# A minibinder against an AsnC/Lrp ligand-binding domain

## The starting design

The target was the ligand-binding domain of a bacterial AsnC/Lrp transcription regulator, and the binder was a helical protein of 86 residues. All structures and binding outcomes here were predicted by computation, and none was measured.

Target: MMSAYVLVQLGDVSGWSDVDELHHALHAVSGVKTVHLLAGPTDIMLYVEAADQMGLVNVVAAVRGLKGVRSTDTRIVMPM

Starting design: MSKEDKVFAKLMANKDAAFLKARAEALAAKAKGELTDEKAREILKKFLKEVVKIFKNSGVGPGNSMEQQSEFINSMDRRGDELLAI

The two are predicted to dock like this:
């Protein structure tokens, strides 16, 4: 079981309807558990879970494939 | 150099080779005036599918360090950003 936060920067969005559409699409990606729009320099923060690193790679690839995602920064949660 | 380190180095090299091919495709389209946002995202999706395949076939797994696992994902993030910035 792996988890990560994925910090997303938006591009190519032209209004709140485009942002709302992307928000919905992000929730539909298997492994994405929460989707939060943020004030500040990062537009969206995702919390994601996957069975293993292959699953995490697939989640990140799916997120990056969505229209409106300009960049991602993936932070794997360190085990305690 | 451990087996895990050798497998990881090969994964990174193969991923970078796939990136260079995708970058060359984007630059060629740009030189022709054909690199639209849609075309760039198509090239990105093709690159990401190739990276998933390369990772699947790599032998990298639970025996590799968390630092190596993080490095691969961060490299994938960065290369994807670079493709869209062309």

The binder laid its helices 2 and 3 against a target helix and the neighbouring strand. Binder Leu48, Val52, Phe55, Phe72, Ile73 and Met76 covered the helix between target Gln53 and Arg64. Binder Asp77 hydrogen-bonded to Thr72 and Thr74 on the strand, while binder Asp81 formed a salt bridge with target Arg64. At one edge, binder Arg41 reached the target loop around Lys67.

Each trial added mutations to the incumbent, the best design up to that point. Mutations always refer to the binder.

## The target helix and Asp12

In trial 1, the F72A+M76W substitutions greatly reduced predicted affinity. Both sites lay on helix 3, where Phe72 had covered target Val57 and Met76 had covered Val57 and Val60. Ala72 made no lasting contact, and Trp76 offered only a backbone hydrogen bond to target Arg64. Uncovering the valines probably contributed, though the mutations could not be judged separately.

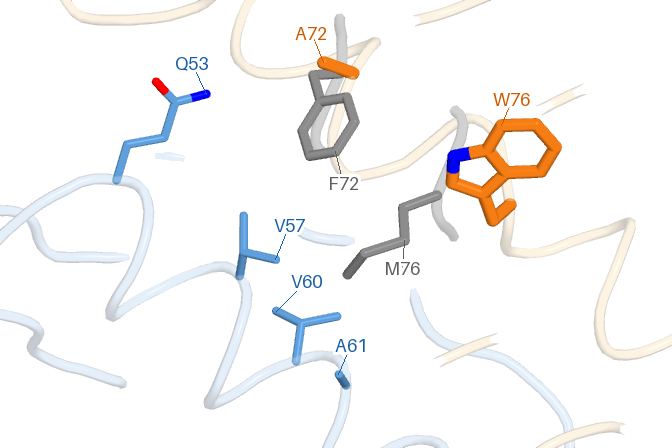
F72A+M76W near target Gln53, Val57, Val60 and Ala61, with old side chains in gray, new ones in orange and target residues in blue. Only one of the repeated predictions is pictured each time, with dashes for its possible hydrogen bonds; the description keeps to bonds found in a majority of the models.

The predicted effect of D37L+K56R, in trial 2, was stronger binding. On helix 2, Asp37 had sat close to the like-charged target Asp12, and leucine replaced that pairing with a neutral contact. Arg56 lay against target Met54 as the lysine had. Relief of charge repulsion was a plausible but untested explanation. This variant became the incumbent.

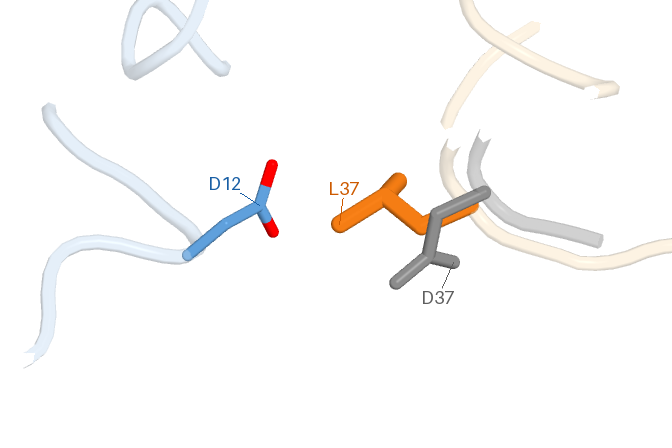
D37L beside target Asp12.

## The target strand and its surroundings

In silico, the affinity of D77E+G80L, trial 3, declined sharply. No reliable bound arrangement emerged, so there were no new contacts to read. Asp77 had been hydrogen-bonded to the strand threonines, and Gly80 had sat near target Arg64. Both replacements added bulk to helix 3, which may have prevented a close approach.

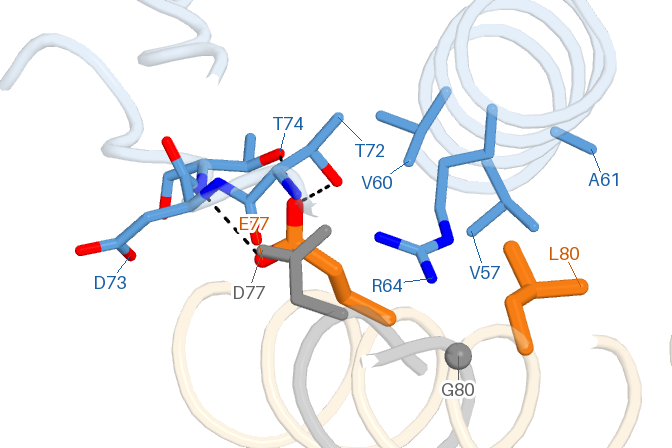
D77E+G80L among target Val60, Arg64, Thr72, Asp73 and Thr74.

The binder bearing F72A+L84E, trial 4, was predicted to engage the target less tightly than the incumbent. Ala72 again gave up target Val57 and only grazed Gln53. At the end of helix 3, Leu84 had rested against target Arg70, whereas Glu84 merely brushed it and formed no salt bridge. A complementary charge apparently did not make up for the lost nonpolar contacts.

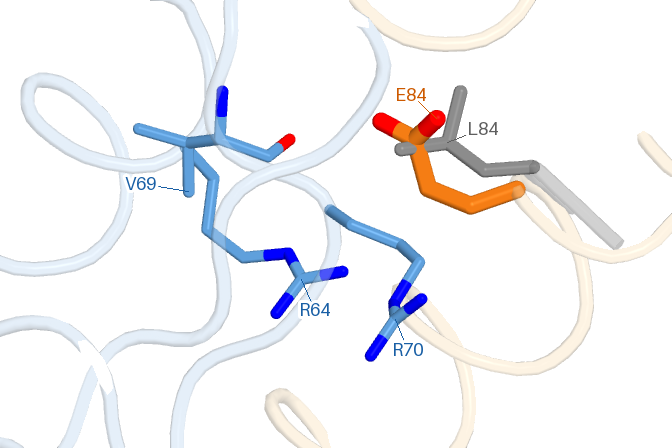
L84E near target Arg64, Val69 and Arg70.

With L48I+D77W introduced in trial 5, computed affinity fell steeply and the binder shifted on the target. Ile48, on helix 2, lost the leucine's contact with target Arg64. Trp77 abandoned the strand hydrogen bonds and lay against target Ala61 and Arg64 instead, which suggested that the large ring did not fit the aspartate's site.

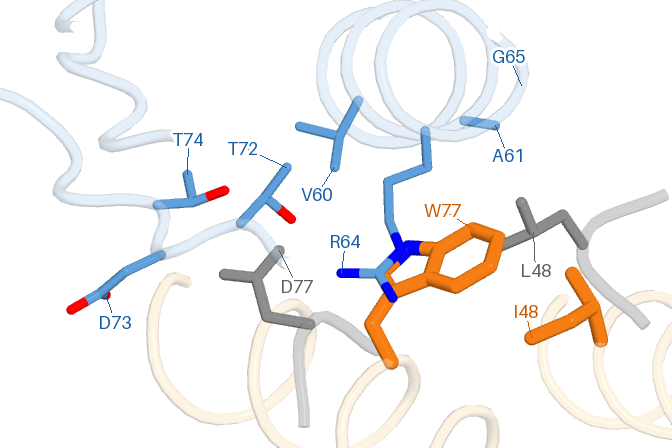
L48I+D77W with target Ala61, Arg64, Thr72 and Thr74.

In trial 6, the V60A+F72Y+D77N substitutions cut predicted affinity severely. Ala60, in the loop before helix 3, lost the valine's faint contact with target Gln53, while Tyr72 still covered target Val57. Asn77 kept a hydrogen bond to target Thr72 but let go of Thr74, and binder Arg78 lost its bond to the Thr72 backbone. A loosened hold on the strand may have mattered, but no single mutation could be blamed.

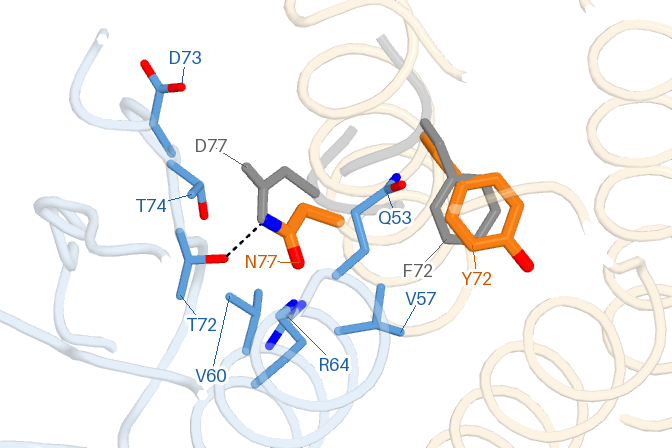
F72Y and D77N facing target Val57, Thr72, Asp73 and Thr74.

## The Lys67 loop and the Gln53 patch

For E38D+R41H+K49A, all on helix 2, the modelled effect in trial 7 was tighter binding. Glu38 had made no persistent contact, but the shorter Asp38 formed a salt bridge with target Lys67. His41 gave up the arginine's bridge to target Asp12 and its bonds to the Leu66 and Val69 backbone, instead bonding to the Gly65 backbone and staying against Lys67. Position 49 remained out of contact. Trading a positive charge for histidine beside a lysine, and supplying an acidic partner, plausibly suited this loop. All three mutations were carried forward.

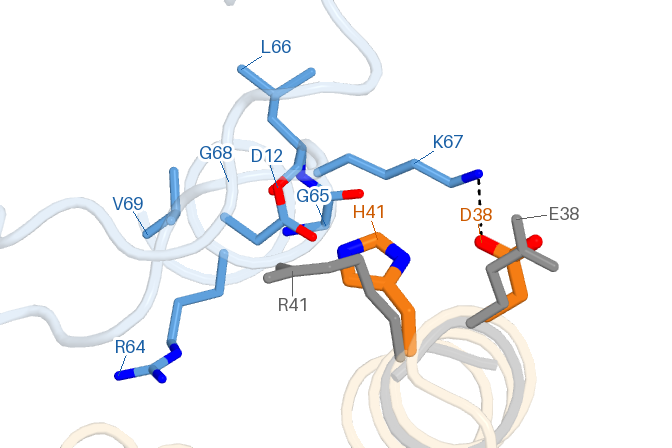
E38D and R41H beside target Asp12, Gly65, Leu66, Lys67 and Val69.

In trial 8, the in silico affinity of H41Q+Q69L was on par with the incumbent's. Gln41 kept the hydrogen bond to target Gly65 but lost the contact with Lys67. On helix 3, Leu69 exchanged a backbone hydrogen bond to target Gln53 for contact with Met2, Gln53 and Ile76. Gains and losses may have cancelled, and the incumbent stayed.

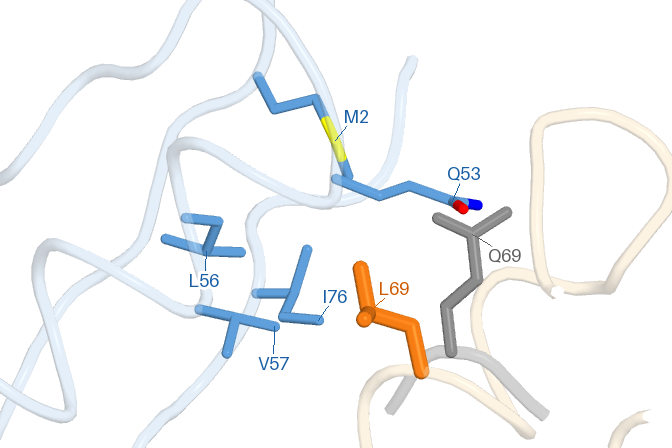
Q69L among target Met2, Gln53 and Ile76.

The binder bearing R56M+I73L, trial 9, was modelled to engage the target about as tightly as the incumbent. Met56 only skimmed target Met54, where the arginine had lain against it. Leu73 kept the isoleucine's contacts with target Leu56, Val57 and Thr74 and added Val60 and Ile76. This hydrophobic site seemed to accept either isomer, but the pair was not adopted.

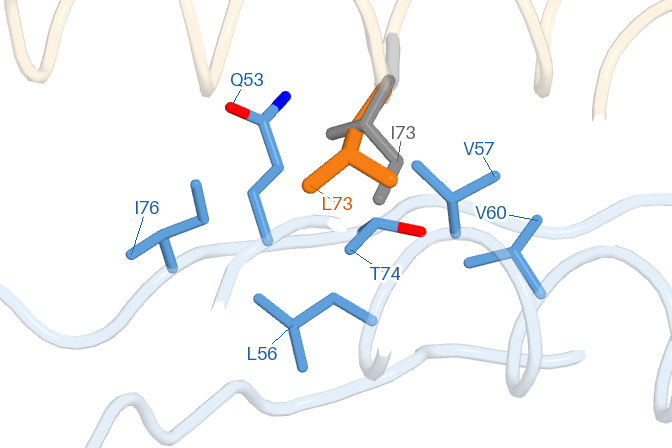
I73L with target Leu56, Val57, Val60, Thr74 and Ile76.

## Around Arg64 and Arg70

With D38P+R78Y+G80T introduced in trial 10, predicted affinity plunged, and the binder could not be placed with any certainty. Pro38 removed the acid that paired with target Lys67 and risked distorting helix 2. Tyr78 replaced the arginine that bonded to the target Thr72 backbone, and Thr80 added bulk near target Arg64. Any of these could have been responsible.

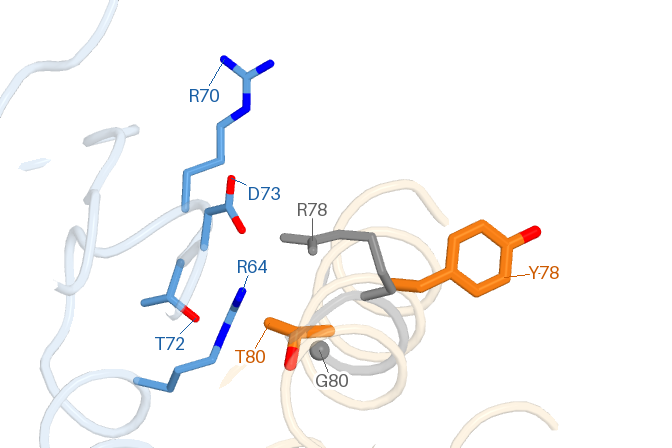
R78Y and G80T, laid onto the earlier design's pose, near target Arg64, Arg70, Thr72 and Asp73.

The V52A+D81N+L84R substitutions of trial 11 lowered predicted affinity. Ala52 retained only part of the valine's light contact with the target helix. Asn81 reduced the salt bridge with target Arg64 to a hydrogen bond. Arg84 left target Arg70 and bonded to the backbone of Arg64, Leu66 and Val69, while binder Asp38 lost its bridge to Lys67. Making the binder more positive beside this basic patch probably outweighed the new bonds.

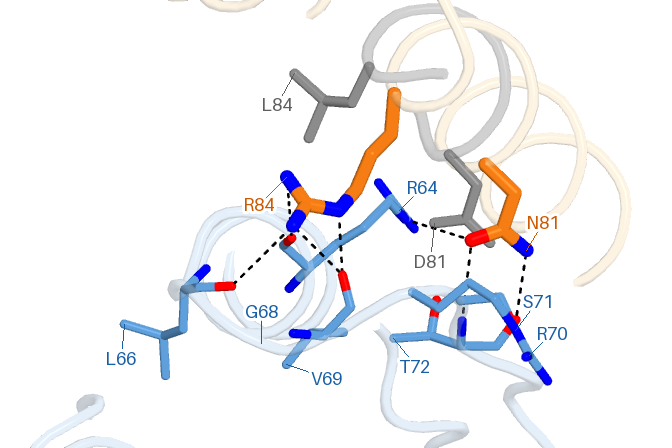
D81N and L84R near target Arg64, Leu66, Val69, Arg70 and Thr72, with the old binder laid onto the new pose.

In trial 12, the computed effect of V52I+R78F was much weaker binding. Ile52 brushed the same stretch of target helix as the valine. Phe78 lost the arginine's hydrogen bond to the target Thr72 backbone, which a phenyl ring cannot supply, and found no replacement contact. That made position 78 the likelier cause, although it was not isolated.

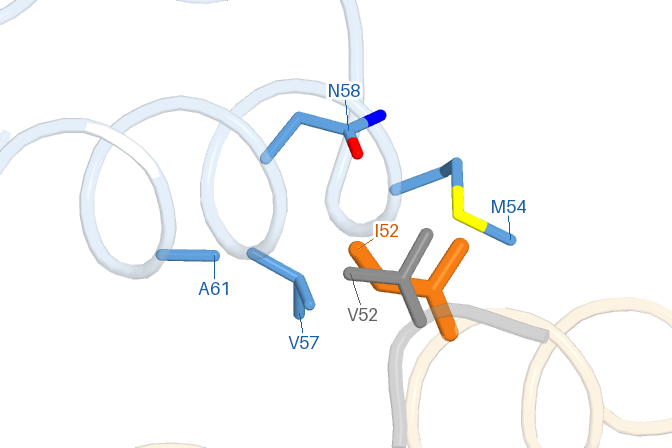
V52I facing target Met54, Val57, Asn58 and Ala61.

## The rims of the interface

In silico, M66L+Q69E, trial 13, matched the incumbent's affinity and was not kept. Near the start of helix 3, Leu66 lay against target Ile76 and Met78 just as the methionine had. Glu69 preserved the contact with target Gln53, including a hydrogen bond made by the binder's backbone, which need not depend on the side chain.

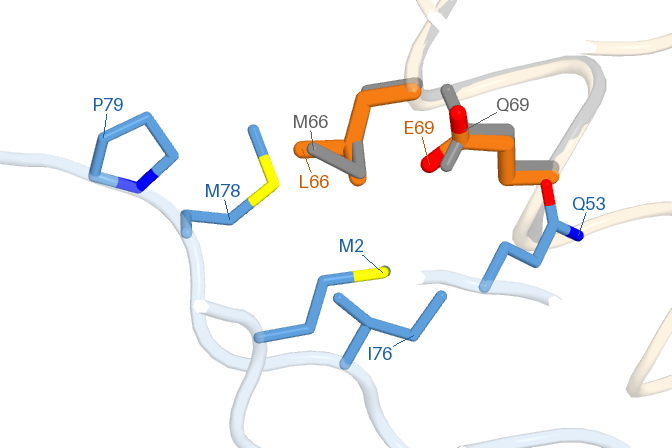
M66L+Q69E with target Gln53, Ile76, Met78 and Pro79.

In trial 14, the binder bearing D38Y+D81F was expected to hold the target less tightly than the incumbent. Each aromatic ring displaced a salt bridge: Tyr38 lost target Lys67, and Phe81 left target Arg64 to lie against Arg70. Binder Asp77 picked up a bridge to Arg64, apparently without making good the loss.

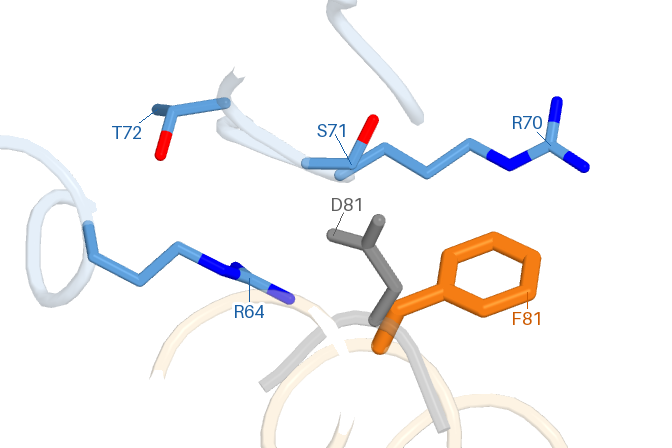
D81F near target Arg64, Arg70, Ser71 and Thr72.

With L37D+A49K+R56K introduced in trial 15, computed affinity held steady and the incumbent remained. All three restored starting residues. Asp37 dropped the leucine's contact with target Asp12 without showing the earlier close pairing of like charges, Lys49 stayed out of contact, and Lys56 still met target Met54. The mutations from trial 2 thus seemed dispensable in this background, and the gain in trial 7 more probably came from positions 38 and 41.

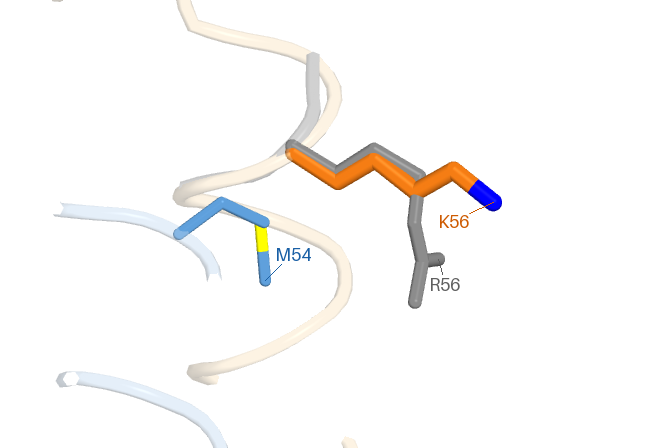
R56K against target Met54.

In trial 16, the R78Y+L84M substitutions reduced predicted affinity drastically. Tyr78 lost the hydrogen bond to the target Thr72 backbone, and Met84 only grazed target Arg70, where leucine had made fuller contact. As in trials 10 and 12, an aromatic residue at 78 accompanied a large loss, strengthening the inference that arginine was useful there.

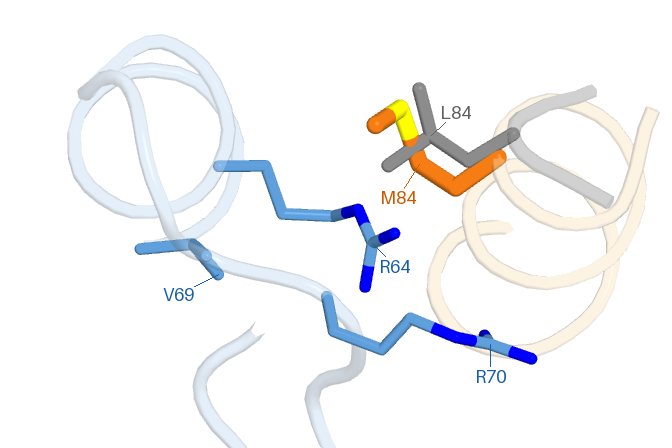
L84M near target Arg64, Val69 and Arg70.

## Across the helix and strand

The predicted effect of V60F+D77S, trial 17, was stronger binding. In the binder loop, Phe60 turned a glancing contact with target Gln53 into a firm one. Ser77 gave up the aspartate's bonds to target Thr74 and Arg64 but bonded to the side chain and backbone of Thr72, and it removed a negative charge from beside target Asp73. Asparagine had also removed that charge, in a variant that fared badly, so serine's small size or the accompanying Phe60 may have made the difference. This variant became the incumbent.

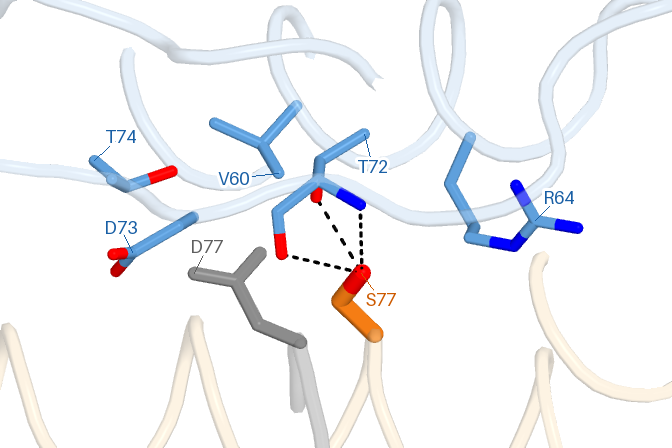
D77S with target Arg64, Thr72, Asp73 and Thr74.

In trial 18, the in silico affinity of L48E+I73V declined relative to the incumbent. Glu48 kept the leucine's contact with target Arg64 and added a salt bridge. The shorter Val73 still touched target Val60 and Thr74 but no longer reached Leu56 or Val57, and binder Ser77 lost its bond to the Thr72 backbone. The new charge pair apparently could not offset a less well-filled hydrophobic centre.

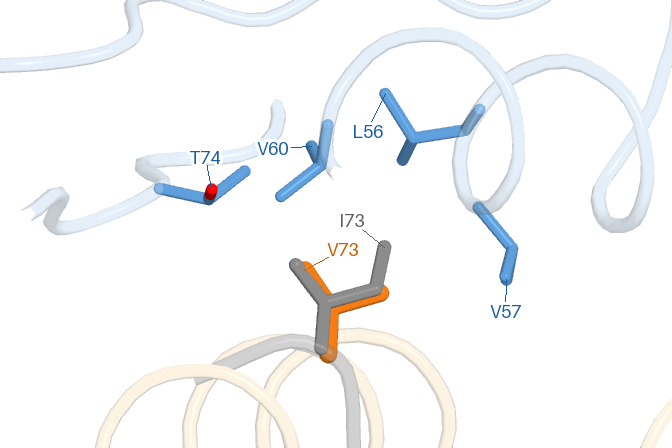
I73V with target Leu56, Val57, Val60 and Thr74.

## What the target wants from a binder

The best design was that of trial 17, carrying D37L+E38D+R41H+K49A+K56R+V60F+D77S. It was predicted to bind far better than the starting design, with a confidently modelled interface.

Final design: MSKEDKVFAKLMANKDAAFLKARAEALAAKAKGELTLDKAHEILKKFLAEVVKIFRNSGFGPGNSMEQQSEFINSMSRRGDELLAI

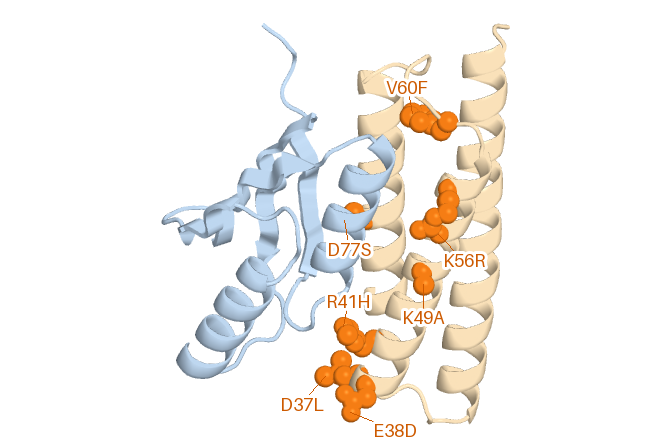
The whole final complex, with the target in pale blue, the binder in pale orange and side chains that differ from the start as orange spheres.

Because mutations always came in groups, preferences at single positions remained inferences. The predictions favored a hydrophobic cover over target Leu56, Val57 and Val60, supplied by binder Phe55, Phe72, Met76 and isoleucine or leucine at 73. Phe60 against target Gln53 and Leu48 against target Arg64 flanked that cover.

Along the strand, they favored a small hydrogen-bonding residue at binder position 77, facing target Thr72. They also favored keeping Gly80, Leu84 and Arg78, though none was among the final model's main contacts. The target's basic side chains were best met by acids, with binder Asp38 at Lys67 and Asp81 at Arg64, while histidine or glutamine at 41 bonded to the target backbone at Gly65. Binder positions 37, 49, 56, 66 and 69 appeared tolerant of the changes tried.

The changes to avoid, on these predictions, were smaller side chains at 72 or 73, added bulk at 77 or 80, aromatic rings at 78, and removal of the acids at 38 and 81.